Target: DUF3060 domain-containing protein, from Xanthomonadales.

Target sequence: MSLLLRTSLLLALGALPFAVPAAKNSSVAEEAGQKMTVSQEGADVVHFCAELEDVSFVGSGNRIEANGPCRSVSIVGSDNSAVLMVQPERVSVDGNNNQVHWIPSDRPKPAITVNGRGNAVDRRKDE

Starting minibinder: NIIADTYLFRLTKFLEFVREIAAEGDEGKKERSKHNARPMLAMFEDEYERIKDRGSEEFRREAREKMAEIRRLLG

Computed backbone of the complex, before any changes:
Amino acid sequence: MSLLLRTSLLLALGALPFAVPAAKNSSVAEEAGQKMTVSQEGADVVHFCAELEDVSFVGSGNRIEANGPCRSVSIVGSDNSAVLMVQPERVSVDGNNNQVHWIPSDRPKPAITVNGRGNAVDRRKDE
Amino acid sequence: NIIADTYLFRLTKFLEFVREIAAEGDEGKKERSKHNARPMLAMFEDEYERIKDRGSEEFRREAREKMAEIRRLLG
């Protein structure tokens, strides 16, 4: 009842029950309420965060509206214009000539990370 | 009218989103999603009141019909 039995049990437990890979071609390994990627080019994008989520908008030349409890919002690309209807906890921009504005609230200001040139990332001005 | 057309486009996308919530099979996720969607409806309703006179009667009818359907689906 030795070392061999324990070793065999470890090997049996180490056999991975890999779930069948995503059968749907458009389906990626997205976890509900964690991360969402929206990829578009030159489009009018209206996104709704169903639960507290991290959303990344990837592409260029988009007009973006993000609604609901988006915990973090990431813009990756150039020449995008985004309005965030609910103030997020974090805003990240990577690219050039992006404009990102959120509707101000009494919550603490978002943590902001901006890489690239010509980006404008701030709360929307009152009146 | 660009303002009214833009509003209807956005509201139509919101109705599509709410229909997906209503079709959710997980009751816990559905109820959390509905909870988060109700403030979004309130924002659309408030915006409607500010812009309604900039659109046609057809705009107002379409917007009210969509908001009523969203309200019904959210319970």

All structures and effects on binding described here are computed predictions, not measurements.

## Variant 1

The first change is threonine 6 to aspartate, in binder helix 1, where the threonine has no stable contact with the target. Predicted affinity falls, and the starting design remains the current lead.

Asp6 forms a salt bridge with target Arg63, and the binder shifts position. The new charge pair may not repay the cost of that movement.

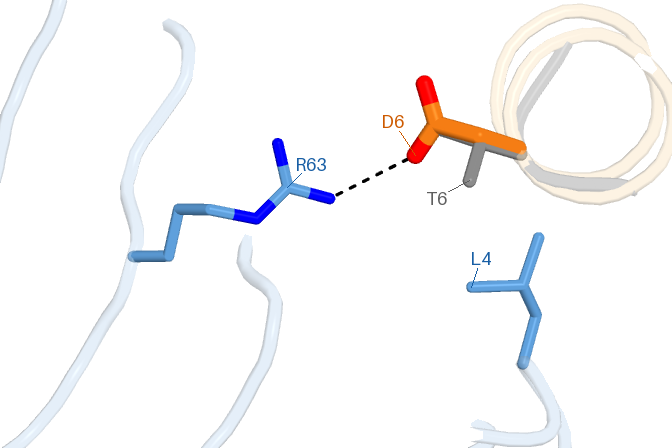
Threonine 6 to aspartate near target Leu4 and Arg63, with the old side chain gray, the new one orange and target residues blue. Only one of the repeated predictions is pictured each time, with dashes for its possible hydrogen bonds; a bond that most other predictions lack is treated as absent in the text.

## Variant 2

This variant changes phenylalanine 9 to methionine and phenylalanine 17 to leucine in helix 1, and asparagine 36 to glutamine and phenylalanine 44 to tyrosine in helix 2. The phenylalanines cover target Val46, Phe48 and Ala50, while Asn36 hydrogen-bonds to the backbone of target Ala50 and touches Pro69 nearby.

The variant is predicted to lose much of its affinity and is dropped. It cannot be placed reliably on the target, perhaps because even conservative swaps spoil a close fit.

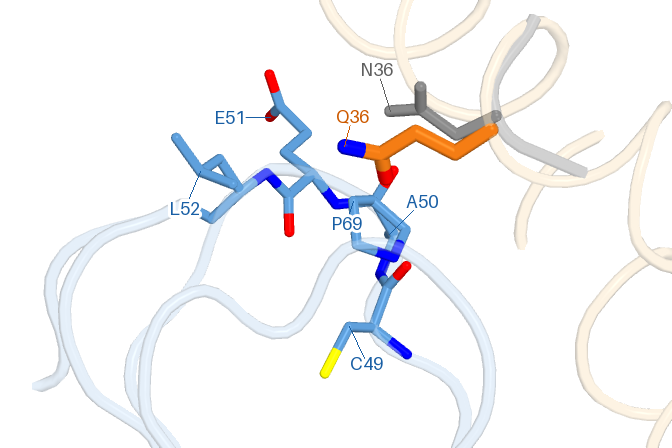
Asparagine 36 to glutamine, overlaid on the earlier pose beside target Ala50 and Pro69.

## Variant 3

The changes are alanine 4 to leucine, phenylalanine 17 to leucine, asparagine 36 to isoleucine and methionine 43 to aspartate. Binder Ala4 has no lasting partner, Phe17 and Asn36 meet at target Ala50, and Met43 rests against target Met85.

The predicted verdict is a severely impaired binder, which is not kept. No dependable binding mode emerges. Isoleucine cannot form a side-chain hydrogen bond and aspartate puts charge at a nonpolar contact, so either could contribute.

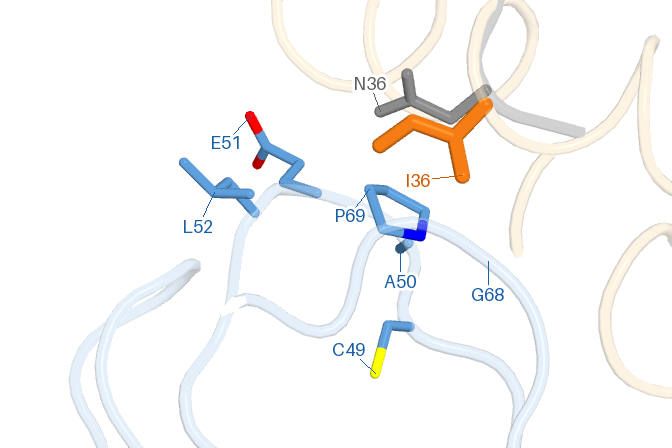
Asparagine 36 to isoleucine, overlaid on the earlier pose beside target Ala50, Gly68 and Pro69.

## Variant 4

The binder is modified by changing proline 39 to phenylalanine, at a helix 2 position with no persistent target contact. Its predicted affinity rises, and this becomes the current lead.

Phe39 makes no lasting contact either, so contacts do not explain the gain. Proline interrupts helical hydrogen bonding, and removing it may steady the helix that carries binder Asn36 and Met40.

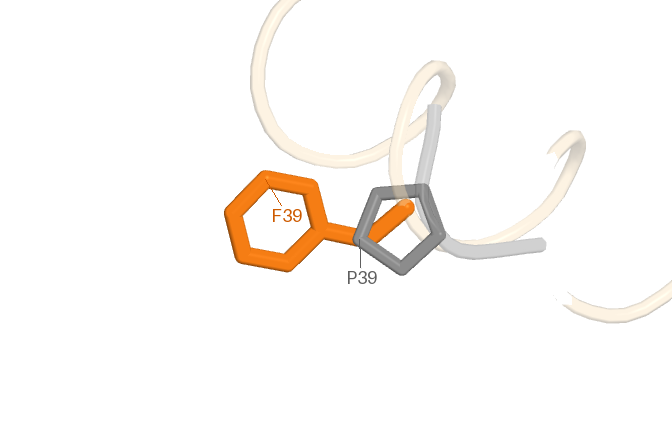
Proline 39 to phenylalanine, with no target residue close enough to draw.

## Variant 5

Asparagine 1 to aspartate and isoleucine 2 to proline alter the binder's N-terminus, while arginine 64 to glutamate and methionine 67 to phenylalanine alter helix 3. None of the old residues engages the target.

The variant is expected to roughly match the affinity of the current lead, which stays. The pose moves, but the new residues also find no partners, which probably explains the tolerance.

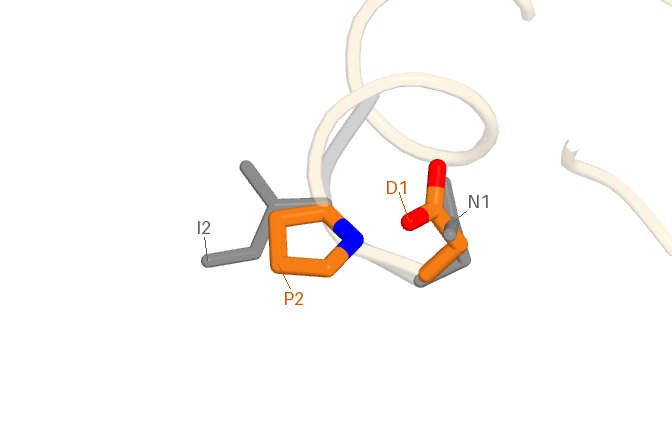
Asparagine 1 to aspartate and isoleucine 2 to proline, with no target residue in range.

## Variant 6

This variant changes isoleucine 3 to leucine, early in helix 1, where the binder has no regular contact with the target. The computed verdict is an equivalent binder, and the change is not adopted.

Leu3 likewise stays off the target, so exchanging these similar hydrophobic side chains presumably alters little.

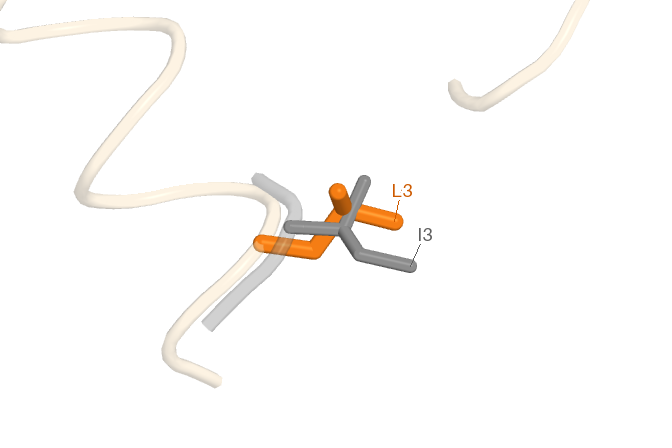
Isoleucine 3 to leucine, with no target residue near enough to show.

## Variant 7

The change is arginine 32 to lysine in helix 2, where the arginine lies against target Glu51 and forms a salt bridge with it. Predicted affinity falls sharply, and the arginine is retained.

Lys32 does not hold Glu51. Binder Phe9 also loses target Asp44, Phe17 loses target Ala50, and the Asn36 hydrogen bond disappears. Positive charge alone seems insufficient: arginine's longer reach and broad guanidinium group may anchor the surrounding interface.

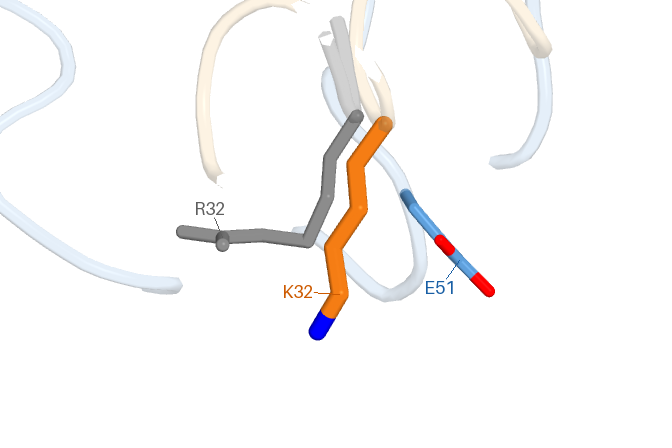
Arginine 32 to lysine beside target Glu51.

## Variant 8

This variant combines lysine 13 to leucine, phenylalanine 17 to valine, serine 33 to tyrosine and asparagine 36 to leucine. Lys13 leans on target Val46, Phe17 covers target Phe48 and Ala50, Ser33 grazes target Ala50 and Glu51, and Asn36 bonds to the target backbone.

It is predicted to lose a great deal of affinity and is discarded. With no trustworthy pose the cause is uncertain, though the missing aromatic ring and hydrogen bond are candidates.

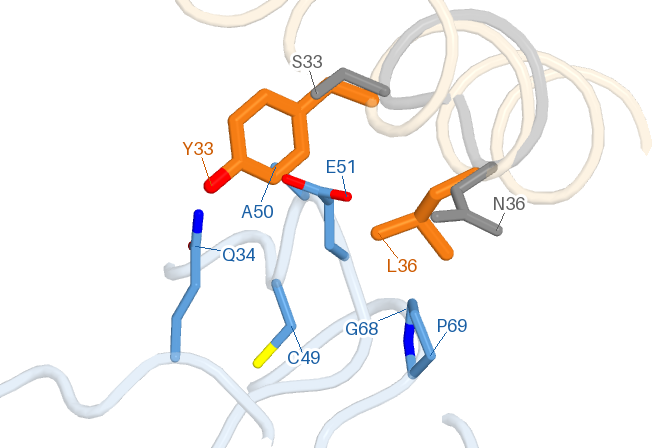
Asparagine 36 to leucine and serine 33 to tyrosine, overlaid on the earlier pose near target Ala50, Glu51 and Pro69.

## Variant 9

The change is arginine 10 to glutamine in helix 1, where the arginine rests on target Glu65 in a salt bridge. The predicted verdict is a greatly impaired binder, so the current lead stands.

The binder no longer settles convincingly on the target. Glutamine is shorter and neutral, and since nothing else changes, this charge pair is probably a main anchor.

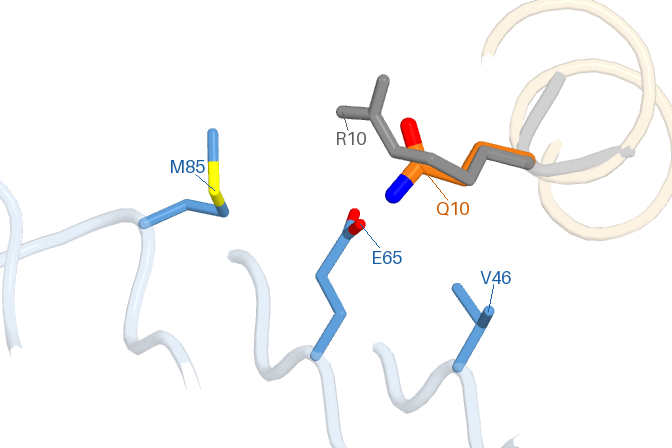
Arginine 10 to glutamine, overlaid on the earlier pose near target Val46, Glu65 and Met85.

## Variant 10

Here the binder changes phenylalanine 9 to tyrosine, at a ring that touches target Asp44 and Val46. Modelled affinity holds about steady, and the current lead keeps phenylalanine.

Tyr9 stays against Val46 and hydrogen-bonds to the Asp44 backbone in place of the earlier packing. The bond may only offset that lost contact and the cost of taking the hydroxyl out of water.

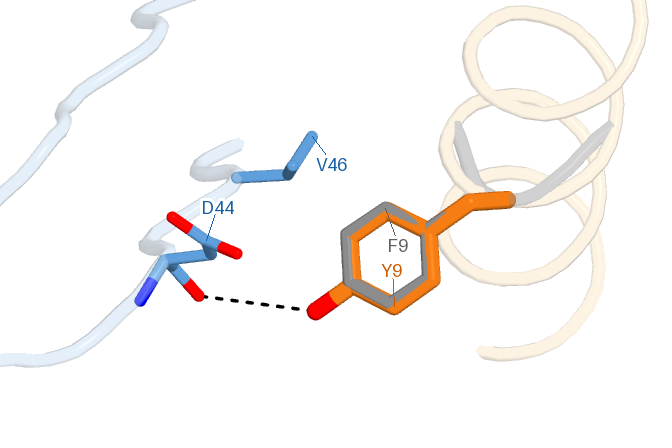
Phenylalanine 9 to tyrosine beside target Asp44 and Val46.

## Variant 11

The changes are phenylalanine 9 to methionine, phenylalanine 17 to methionine, asparagine 36 to glutamine and phenylalanine 44 to threonine. The rings lie along target Asp44, Val46, Phe48 and Ala50, and the asparagine meets target Ala50 and Pro69.

The variant is expected to bind far more weakly and is set aside. Its position on the target is unresolved. Removing three rings plausibly depletes the hydrophobic face, although the longer amide at 36 could also matter.

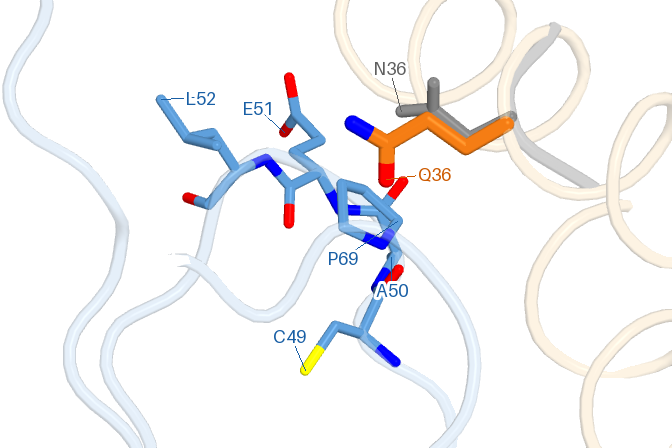
Asparagine 36 to glutamine, overlaid on the earlier pose near target Cys49, Ala50 and Pro69.

## Variant 12

This variant changes phenylalanine 17 to alanine, lysine 29 to arginine, asparagine 36 to isoleucine and methionine 40 to glutamine. Phe17 and Asn36 share target Ala50, Lys29 brushes target Gln34 and Glu51, and Met40 sits against target Phe48 and Gly68.

The computed verdict is a much poorer binder, which is not carried forward. No credible complex forms in the prediction. Reduced nonpolar cover over target Phe48 is one possible cause, but the changes cannot be separated.

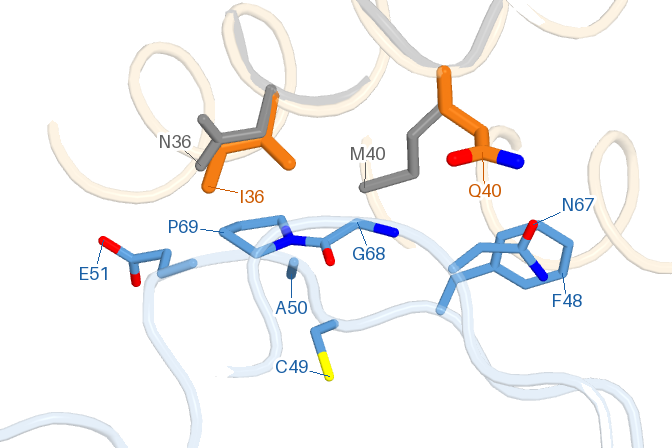
Asparagine 36 to isoleucine and methionine 40 to glutamine, overlaid on the earlier pose near target Phe48, Ala50 and Gly68.

## Variant 13

The change is arginine 32 to alanine, at the binder's salt bridge to target Glu51. Predicted affinity drops steeply, and the current lead is unchanged.

Ala32 has no partner, and the binder shifts. As with lysine, Phe9 parts from target Asp44, Phe17 leaves target Ala50, and Asn36 loses its hydrogen bond. The shared pattern suggests that arginine holds these other contacts in register.

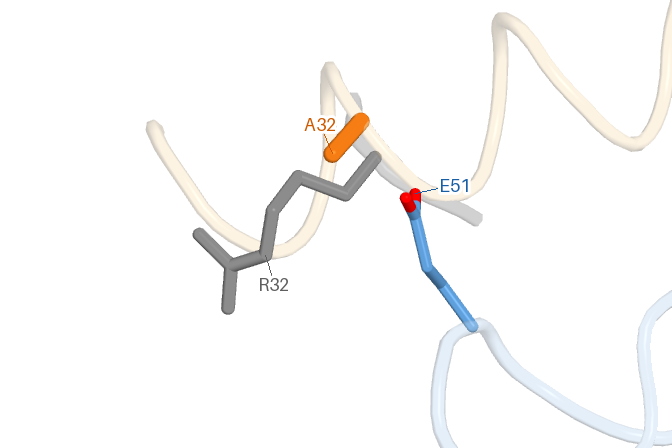
Arginine 32 to alanine beside target Glu51.

## Variant 14

All the changes fall in helix 1: isoleucine 3 to leucine, threonine 6 to aspartate, phenylalanine 14 to methionine and isoleucine 21 to valine. Of the old residues, only Phe14 consistently touches the target, at Phe48.

The variant is predicted to gain affinity and becomes the current lead, retaining Phe39. Asp6 forms a salt bridge with target Arg63, Met14 keeps the Phe48 contact, and binder Met40 picks up target Asn67. Leu3 and Val21 stay off the target.

No single change can take the credit. Leu3 alone is neutral and Asp6 alone hurts the starting design, so any benefit from the salt bridge probably depends on its surroundings.

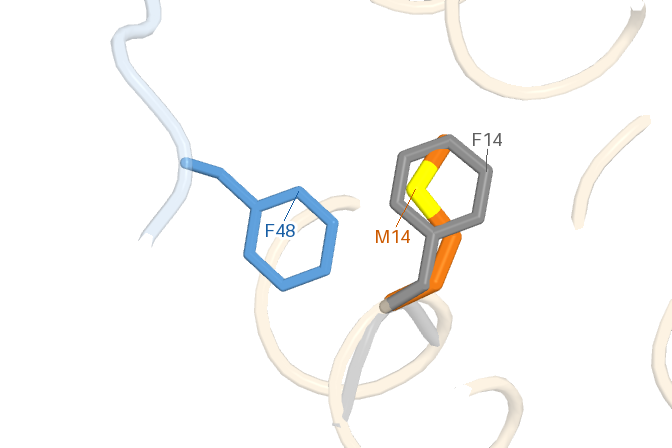
Phenylalanine 14 to methionine beside target Phe48.

## Variant 15

This variant changes arginine 10 to lysine, lysine 13 to phenylalanine, aspartate 26 to phenylalanine and methionine 40 to valine. Arg10 pairs with target Glu65, Lys13 lies across target Val46 and Phe48, and Met40 spans target Phe48, Asn67 and Gly68. Asp26, in a binder loop, has no stable target contact.

The predicted verdict is a heavily impaired binder, and it is rejected. No reliable pose is found. Shorter side chains at 10 and 40 may fail to reach their partners, though neither is tested alone.

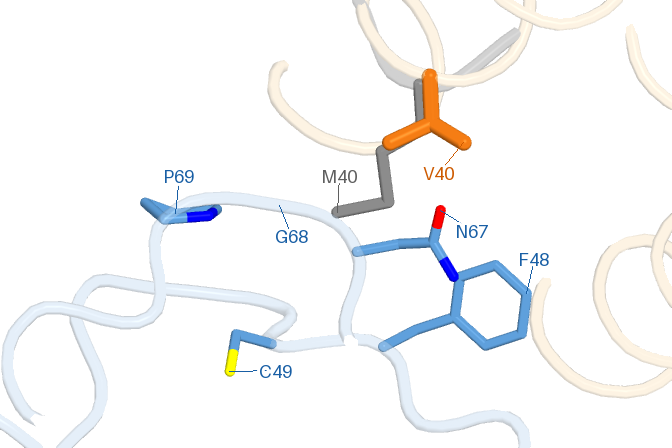
Methionine 40 to valine, overlaid on the earlier pose near target Phe48, Asn67 and Gly68.

## Variant 16

The change is lysine 29 to glutamate in helix 2, where the lysine only skims target Gln34 and Glu51. Computed affinity falls a long way, and the lysine stays.

Glu29 finds no partner and the pose moves. Binder Arg32 loses both its packing and its salt bridge with target Glu51, and Phe17 loses target Ala50. The added negative charge probably repels Glu51 or draws Arg32 away.

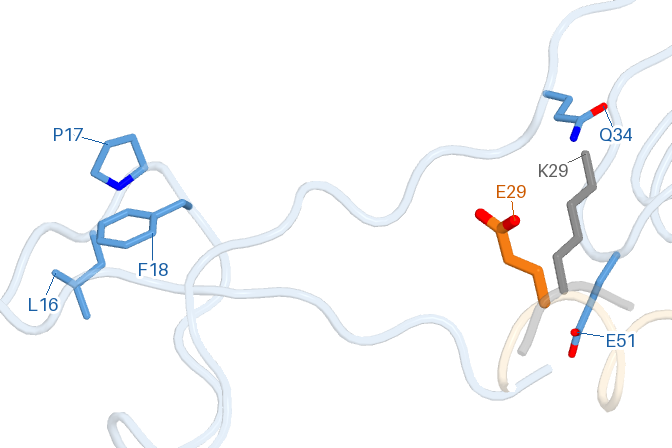
Lysine 29 to glutamate, with target residues including Gln34 and Glu51.

## What the target wants

The best design is variant 14, predicted to bind far better than the start, with a confidently modelled interface. It carries Leu3, Asp6, Met14, Val21 and Phe39.

Final sequence: NILADDYLFRLTKMLEFVREVAAEGDEGKKERSKHNARFMLAMFEDEYERIKDRGSEEFRREAREKMAEIRRLLG

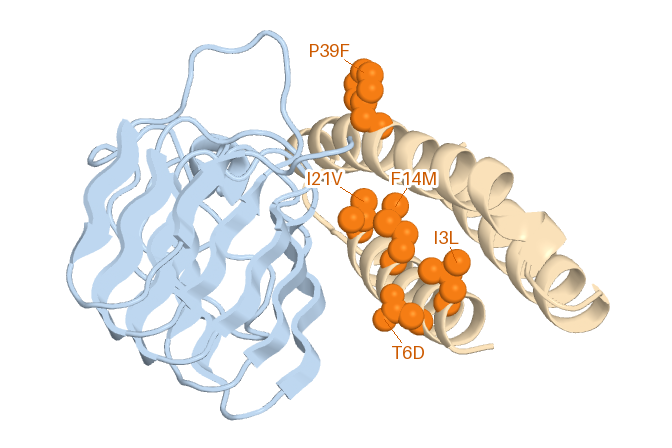
The final complex, with the target pale blue, the binder pale orange and side chains that differ from the start as orange spheres.

The predictions favor arginines at binder positions 10 and 32, paired with target Glu65 and Glu51. Single changes support both, and even lysine fails at 32.

They also favor a largely nonpolar face over target Val46 and Phe48, built from binder Phe9, Met14, Phe17, Met40, Phe44 and the Lys13 side chain, with Met43 on target Met85. Position 9 accepts tyrosine, and 14 works with phenylalanine or methionine. Binder Asn36 supplies a hydrogen bond to the target Ala50 backbone. It and Phe17 look worth keeping, although they are only ever replaced together and alongside other changes.

Phenylalanine is preferred to proline at 39, while Asp6 opposite target Arg63 is favored only as part of a combination. The predictions argue against glutamate at 29, near target Glu51, and against changing several central contact residues at once.